# Mutating a nanobody against a DUF1428 protein

The target is a DUF1428 domain-containing protein from Bdellovibrionota.

Target sequence: MGKYLDICIQPVPKKNVADYRKTTKIVGQLLIKHGALSSSDYVADDKNATSLSFPKKIKTKSNEVLIVAMAEFKSATHRQQVFNKMLKDPRMVKLDMEPAWMDTDRALFGGFKLLVKVK

Starting nanobody, numbered sequentially: EVQVVESGGGLVQPGGSLRLSCAASGFGFNISDYSIGWYRQAPGNQHERVAIIDYADYIRYPDSVKGRFTISRDNAKNTGYLQMNSLKSEDTAVYYCATLKLESPWPIKKYWGQGTQVTVSS

In silico complex, binder last:
Amino acid sequence: MGKYLDICIQPVPKKNVADYRKTTKIVGQLLIKHGALSSSDYVADDKNATSLSFPKKIKTKSNEVLIVAMAEFKSATHRQQVFNKMLKDPRMVKLDMEPAWMDTDRALFGGFKLLVKVK
Amino acid sequence: EVQVVESGGGLVQPGGSLRLSCAASGFGFNISDYSIGWYRQAPGNQHERVAIIDYADYIRYPDSVKGRFTISRDNAKNTGYLQMNSLKSEDTAVYYCATLKLESPWPIKKYWGQGTQVTVSS
Repeated sequence: MGKYLDICIQPVPKKNVADYRKTTKIVGQLLIKHGALSSSDYVADDKNATSLSFPKKIKTKSNEVLIVAMAEFKSATHRQQVFNKMLKDPRMVKLDMEPAWMDTDRALFGGFKLLVKVK
Repeated sequence: EVQVVESGGGLVQPGGSLRLSCAASGFGFNISDYSIGWYRQAPGNQHERVAIIDYADYIRYPDSVKGRFTISRDNAKNTGYLQMNSLKSEDTAVYYCATLKLESPWPIKKYWGQGTQVTVSS
């Protein structure tokens, strides 16, 4: 059961969503290969969002969508072990993790411990 | 805190060469744990990455400089280099070095230098 969650939220140009999807699929496969409990990405649905939406807080441009990436781990220690193994994987080394369309200055990253889970 | 200082910029004629250096330092800093990227910015433009060497020494160039620019590093000196050959007027820009560390699958923070001017004109 996952007790630790990594989250990354970032703006992605609409024209590059396919590029993002290709990369994050490989990253997710490598996370699972090396022991992550789950990996998933979601695209913001602003048509159903209120005025307090994440896209406004991150200053998402009109030609962009906001994407959240999530991965679950057993613990912070386990997360680090998985990441260390992933960084040595040849498939990870071959990925461009800073493509031209990626704006790392507007990306938000964080790790979170499980507080409550309802089954 | 990581500090980054570029050097080696200057004025050169078309077809010429320059070698830029990127000296990085900080308490407990070891450049072998970082990727090193070179970026350039002409007035009014967003920056463009012109070279990156990652923590595993995998190297990428955009088509605009491939075959003309070579990135390298000397981990013992905590220094990265950009050899620029066959320079063209469109290479004129301020060149920046950055170091970054992948502590997650997503980029976290770049540590930028102040930039060094490269001017290619006849």

Every structure and outcome here comes from computational prediction, without experimental confirmation.

## 1. Asp54→Asn

Binder Asp54, in CDR2, only grazes target Val93. Could you say whether Asp54→Asn is favourable for predicted binding?

Result: Yes, highly favourable, and this mutant becomes the parent sequence. Asn54 hydrogen-bonds to the Val93 backbone, probably because an amide can donate a hydrogen bond where a carboxylate cannot. Binder Tyr55 and Tyr58 gain packing against target Val93 and Lys94, respectively, though binder Arg60 releases target Leu95 and binder Ile108 leaves target Phe109.

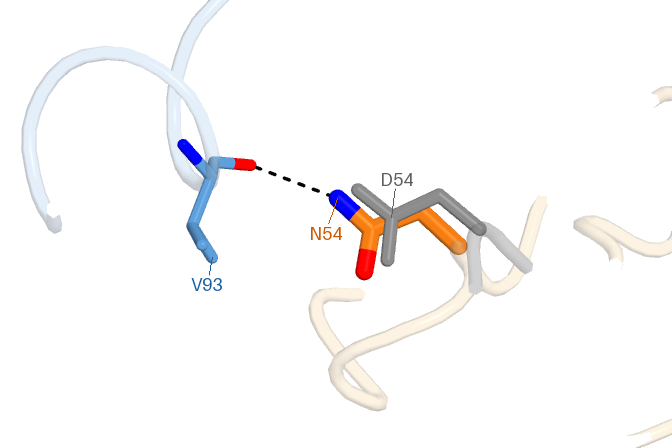
Asp54→Asn, with the old side chain gray, the new one orange and target Val93 blue. Here and below, any dashes link polar atoms that lie close in one sampled model; some don't hold up in repeat predictions, and the text doesn't count them.

## 2. Glu103→Ile

In CDR3, the backbone of binder Glu103 hydrogen-bonds to target Arg79. Is the Glu103→Ile mutant expected to bind worse?

Result: No, about equally, so the parent sequence stays. The hydrogen bond survives, and binder Pro105 gains contact with target Met86. A bond made through the backbone presumably depends little on the side chain.

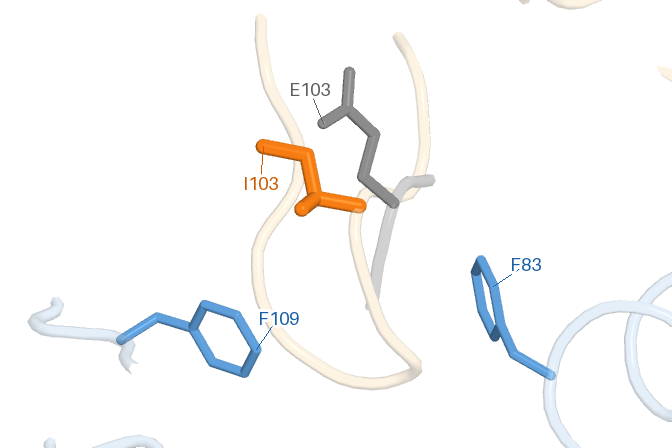
Glu103→Ile, with target Phe83 and Phe109.

## 3. Pro107→Ala

In the parent sequence, CDR3 residue Pro107 just brushes target Cys8. Is the Pro107→Ala mutant predicted to bind more strongly?

Result: Yes, it appears stronger, and Ala107 joins Asn54 in the parent sequence. Alanine rests against target Phe109, as binder Glu103 now does. Binder Pro105 reaches target Met86, and binder Trp106 reaches target Ile7. Removing proline's constraint may let the loop settle more closely.

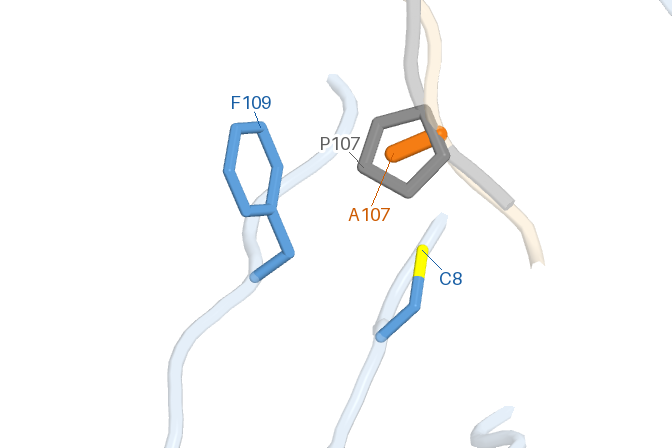
Pro107→Ala, with target Cys8 and Phe109.

## 4. Trp106→Ile

Binder Trp106, in CDR3, lies against the target's strand residues Asp6, Ile7, Cys8, Ala69, Met70 and Ala71, and helical Leu31. True or false: Trp106→Ile changes predicted binding very little?

Result: False; it deteriorates. Isoleucine loses Leu31 and Ala71, although binder Leu102 picks up target Phe83. The smaller, branched side chain probably fills this largely nonpolar pocket less well.

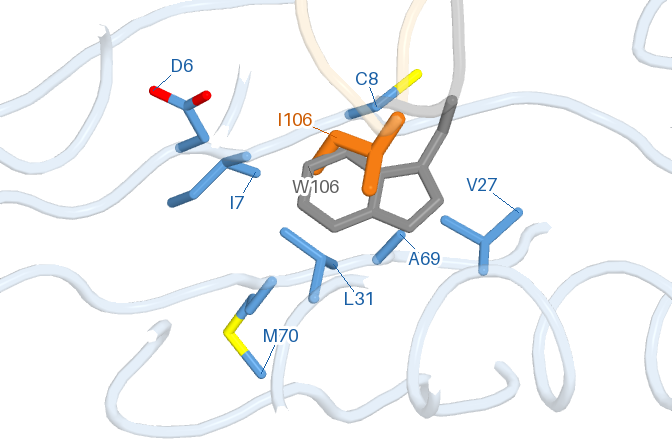
Trp106→Ile, with target residues including Cys8, Leu31 and Ala69.

## 5. Trp106→Pro

Binder Trp106 therefore still spans the target's strands and Leu31. Is Trp106→Pro bad news for predicted binding?

Result: Yes, it is. Proline keeps only target Cys8, and binder Pro105 loses Leu31. A new hydrogen bond from binder Ser104 to target Asp6 apparently cannot make up for the vacated pocket.

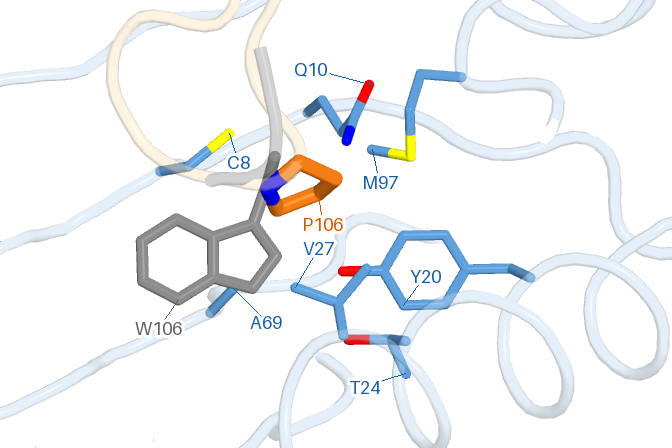
Trp106→Pro, with target residues including Cys8, Val27 and Ala69.

## 6. Tyr58→Ala

Binder Tyr58, in CDR2, leans on target Val93 and Lys94. Is Tyr58→Ala likely to strengthen modelled binding?

Result: No, it is probably neutral. Alanine retains only a glancing contact with Val93, which suggests that the ring's packing contributes little.

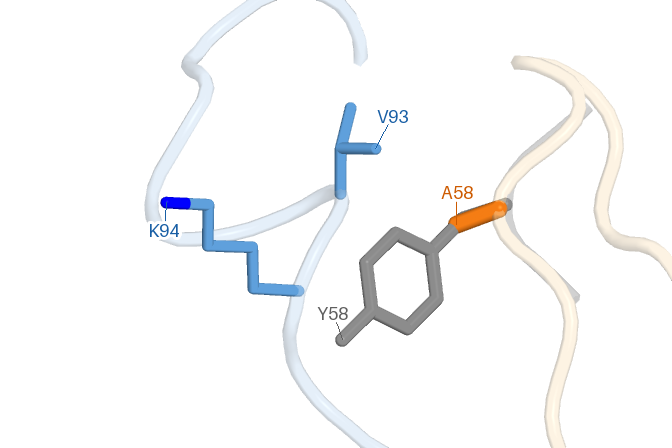
Tyr58→Ala, with target Val93 and Lys94.

## 7. Tyr58→Glu

The parent sequence keeps Tyr58 against target Val93 and Lys94. Would you call Tyr58→Glu favourable for predicted binding?

Result: Neither favourable nor harmful. Glutamate gives up Val93 but packs against Lys94 and forms a salt bridge with it. The cost of stripping water from both charges may offset their attraction.

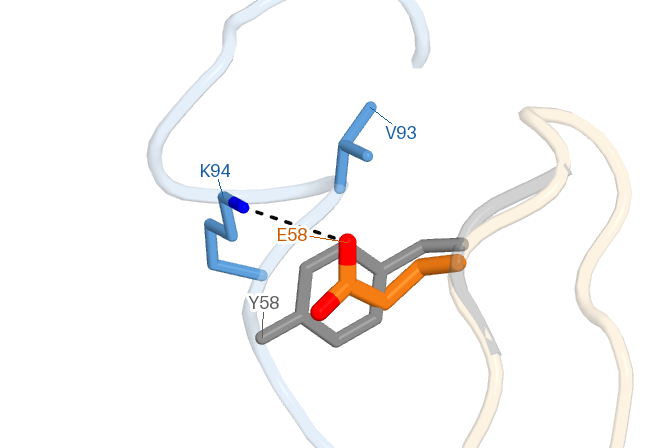
Tyr58→Glu, with target Val93 and Lys94.

## 8. Trp106→Tyr

Return to binder Trp106, lodged against the target's strands and Leu31. Is the Trp106→Tyr mutant expected to bind worse?

Result: No, about equally. Tyrosine loses target Ile7 and Leu31, but hydrogen-bonds to the backbone of target Met70 and Ala71. It also meets target Phe109, which binder Glu103 leaves. An aromatic ring with added polar bonds seems an adequate substitute, though tryptophan stays.

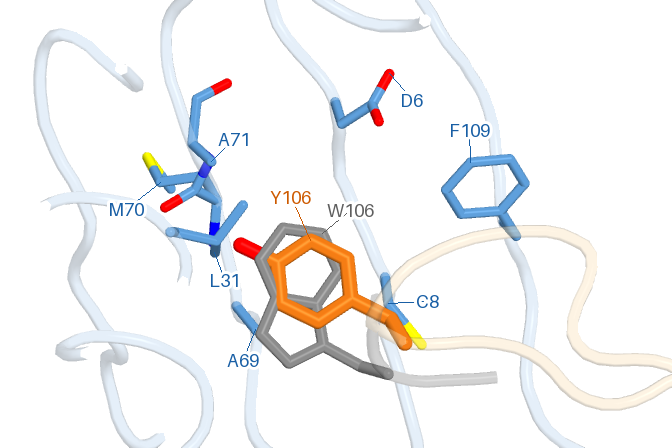
Trp106→Tyr, with target residues including Met70, Ala71 and Phe109.

## 9. Lys110→Tyr

Binder Lys110, in CDR3, lies along target Glu98 and forms a salt bridge with it. Is the Lys110→Tyr mutant predicted to bind more strongly?

Result: No, it appears comparable. Tyrosine keeps the packing and hydrogen-bonds to Glu98, plausibly standing in for the salt bridge. Among other shifts, binder Ser35 and Ile52 meet target Met97, while binder Arg49 loses its bond to the Glu98 backbone.

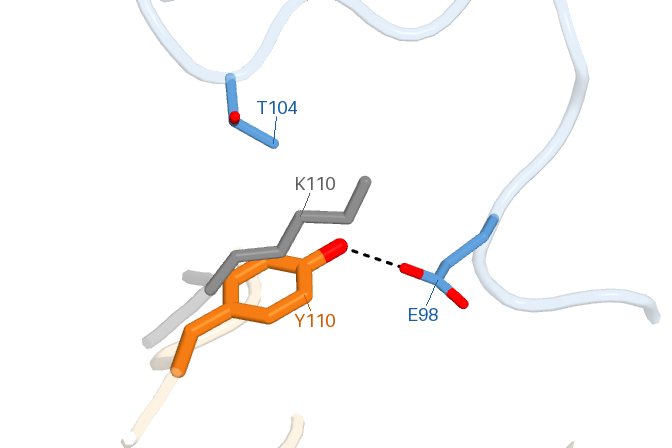
Lys110→Tyr, with target Glu98 and Thr104.

## 10. Trp106→Phe

Consider again binder Trp106, touching the target's strands and Leu31. True or false: Trp106→Phe changes predicted binding very little?

Result: True. Phenylalanine trades target Ile7 for Val27 and keeps the rest, while binder Leu102 gains target Phe83. Since this side chain lacks a hydrogen-bond donor, a broad aromatic face is probably what the pocket rewards.

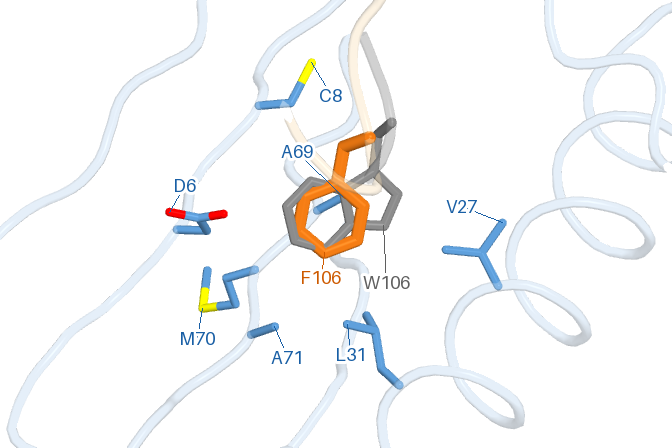
Trp106→Phe, with target residues including Cys8, Val27 and Leu31.

## 11. Arg60→Glu

Binder Arg60, in CDR2, hydrogen-bonds to the backbone of target Lys94 and rests on target Asp96. Is the charge reversal Arg60→Glu bad news for predicted binding?

Result: No, neither good nor bad. Glutamate makes no lasting contact with the target, so arginine's interactions seem dispensable.

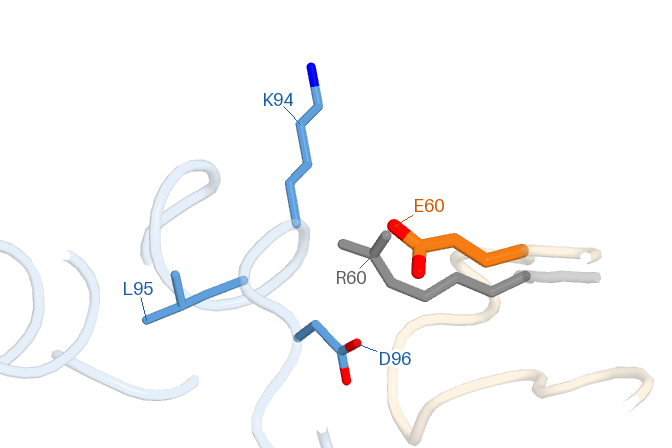
Arg60→Glu, with target Lys94, Leu95 and Asp96.

## 12. Leu100→Arg

Binder Leu100, in CDR3, sits against target Glu98. Is Leu100→Arg likely to strengthen modelled binding?

Result: No, it probably weakens it. Arginine forms a salt bridge with Glu98, and binder Lys110 gains a hydrogen bond to target Thr104. In the binder's framework, however, Tyr39 loses its hydrogen bond and packing with Glu98, and Arg49 loses its salt bridge there. The newcomer seems to displace established partners.

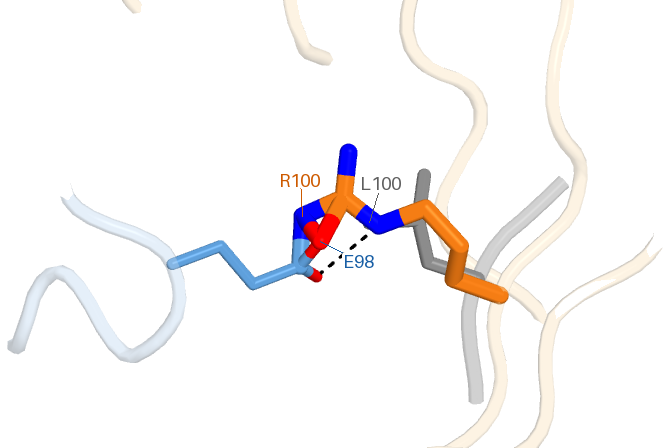
Leu100→Arg, with target Glu98.

## 13. Pro105→Tyr

Binder Pro105, in CDR3, nestles against the target's helical residues Leu31, Phe83 and Met86. Could you say whether Pro105→Tyr is favourable for predicted binding?

Result: No, unfavourable. Tyrosine hydrogen-bonds to target Asp6 and reaches target Val27 and Phe73, but leaves Phe83. Binder Trp106 loses Leu31, and binder Arg49 and Glu103 also shed interactions. The larger ring may push the loop out of position.

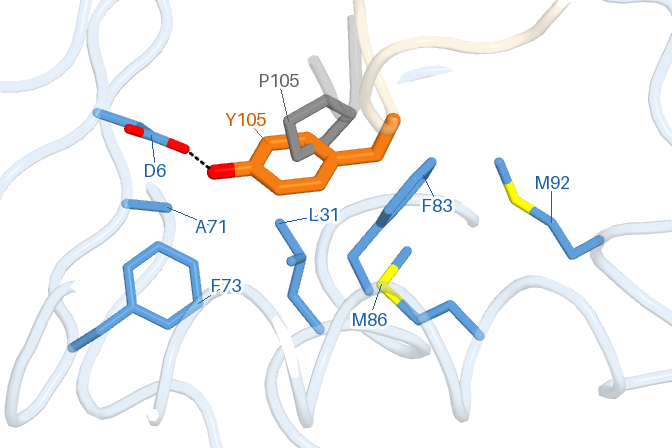
Pro105→Tyr, with target residues including Asp6, Leu31, Phe83 and Met86.

## 14. Ser104→Trp

Binder Ser104, also in CDR3, touches target Phe109. Is the Ser104→Trp mutant expected to bind worse?

Result: Yes, worse. Tryptophan instead meets target Asp6, Leu31, Phe73, Arg79 and Phe83. Among other shifts, binder Pro105 trades target Leu31 for Val27, binder Glu103 leaves Phe109, and binder Arg49 loses its bond to the target's Glu98 backbone. The added bulk probably disturbs the surrounding fit.

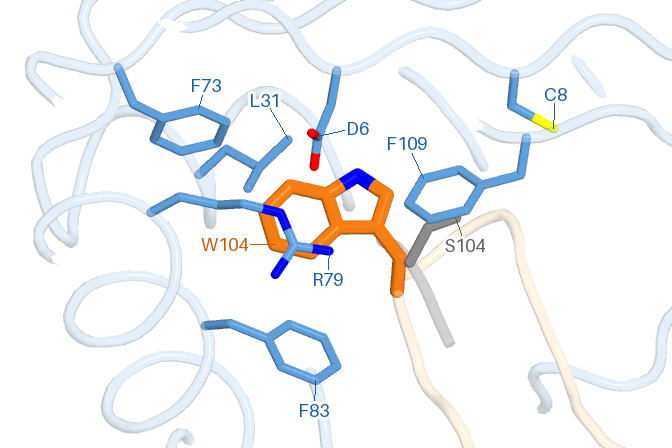
Ser104→Trp, with target residues including Leu31, Phe73, Phe83 and Phe109.

## 15. Asn54→Tyr

Back in CDR2, binder Asn54 hydrogen-bonds to the backbone of target Val93. Is the Asn54→Tyr mutant predicted to bind more strongly?

Result: No, it appears weaker. The bond disappears, and tyrosine merely skims target Val93, Leu95 and Asp96. Taken with aspartate's showing, this suggests that the site needs a donor of the appropriate length.

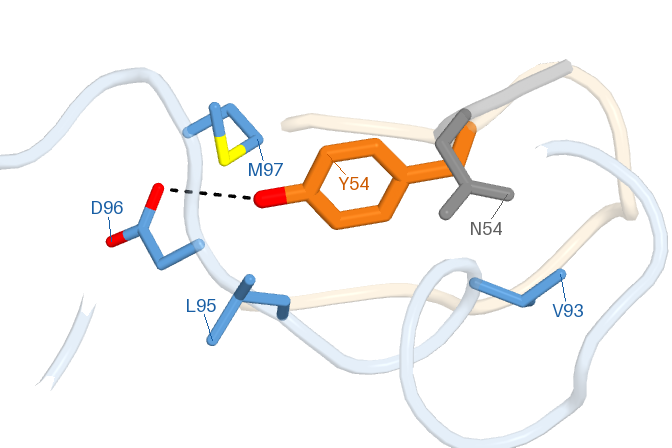
Asn54→Tyr, with target Val93, Leu95, Asp96 and Met97.

## 16. Lys110→Ile

Binder Lys110 still packs against target Glu98 and pairs with its charge. True or false: Lys110→Ile changes predicted binding very little?

Result: False; it deteriorates. Isoleucine leaves Glu98 and touches target Thr104 instead. Lysine and tyrosine both offer Glu98 a polar group on a long side chain, which probably explains the difference.

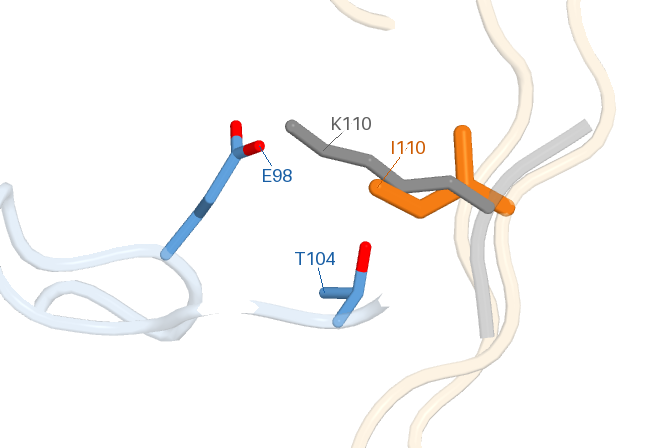
Lys110→Ile, with target Glu98 and Thr104.

## What this target wants

The best design carries Asp54→Asn and Pro107→Ala. It is predicted to bind far better than the starting nanobody, and its interface is modelled with confidence.

Final sequence: EVQVVESGGGLVQPGGSLRLSCAASGFGFNISDYSIGWYRQAPGNQHERVAIINYADYIRYPDSVKGRFTISRDNAKNTGYLQMNSLKSEDTAVYYCATLKLESPWAIKKYWGQGTQVTVSS

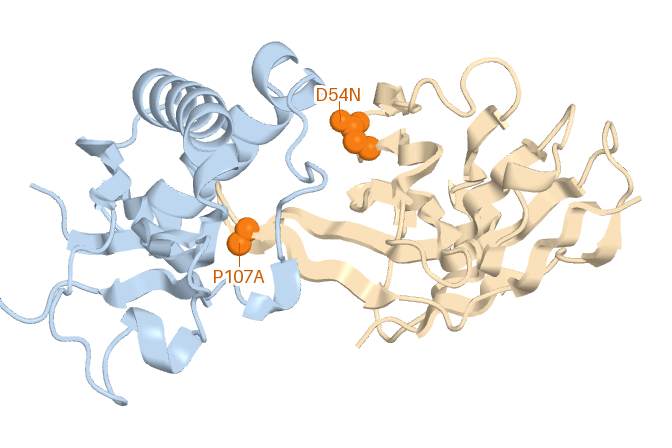
The final complex, with the target pale blue, the binder pale orange, and binder Asn54 and Ala107 side chains as orange spheres.

On the binder, the predictions favour a short amide at 54 to bond with the target's Val93 backbone, an aromatic ring at 106 against the target's strands, and alanine over proline at 107. They also favour keeping binder Tyr39, Arg49 and Leu100 around target Glu98, along with a long polar partner, lysine or tyrosine, at 110. Binder positions 58, 60 and 103 tolerate the mutations tried, without predicted gain.

The predictions argue against bulky rings at binder positions 54, 104 and 105, isoleucine or proline at 106, isoleucine at 110, and arginine at 100. A new contact seems of little use when it unseats good ones already in place.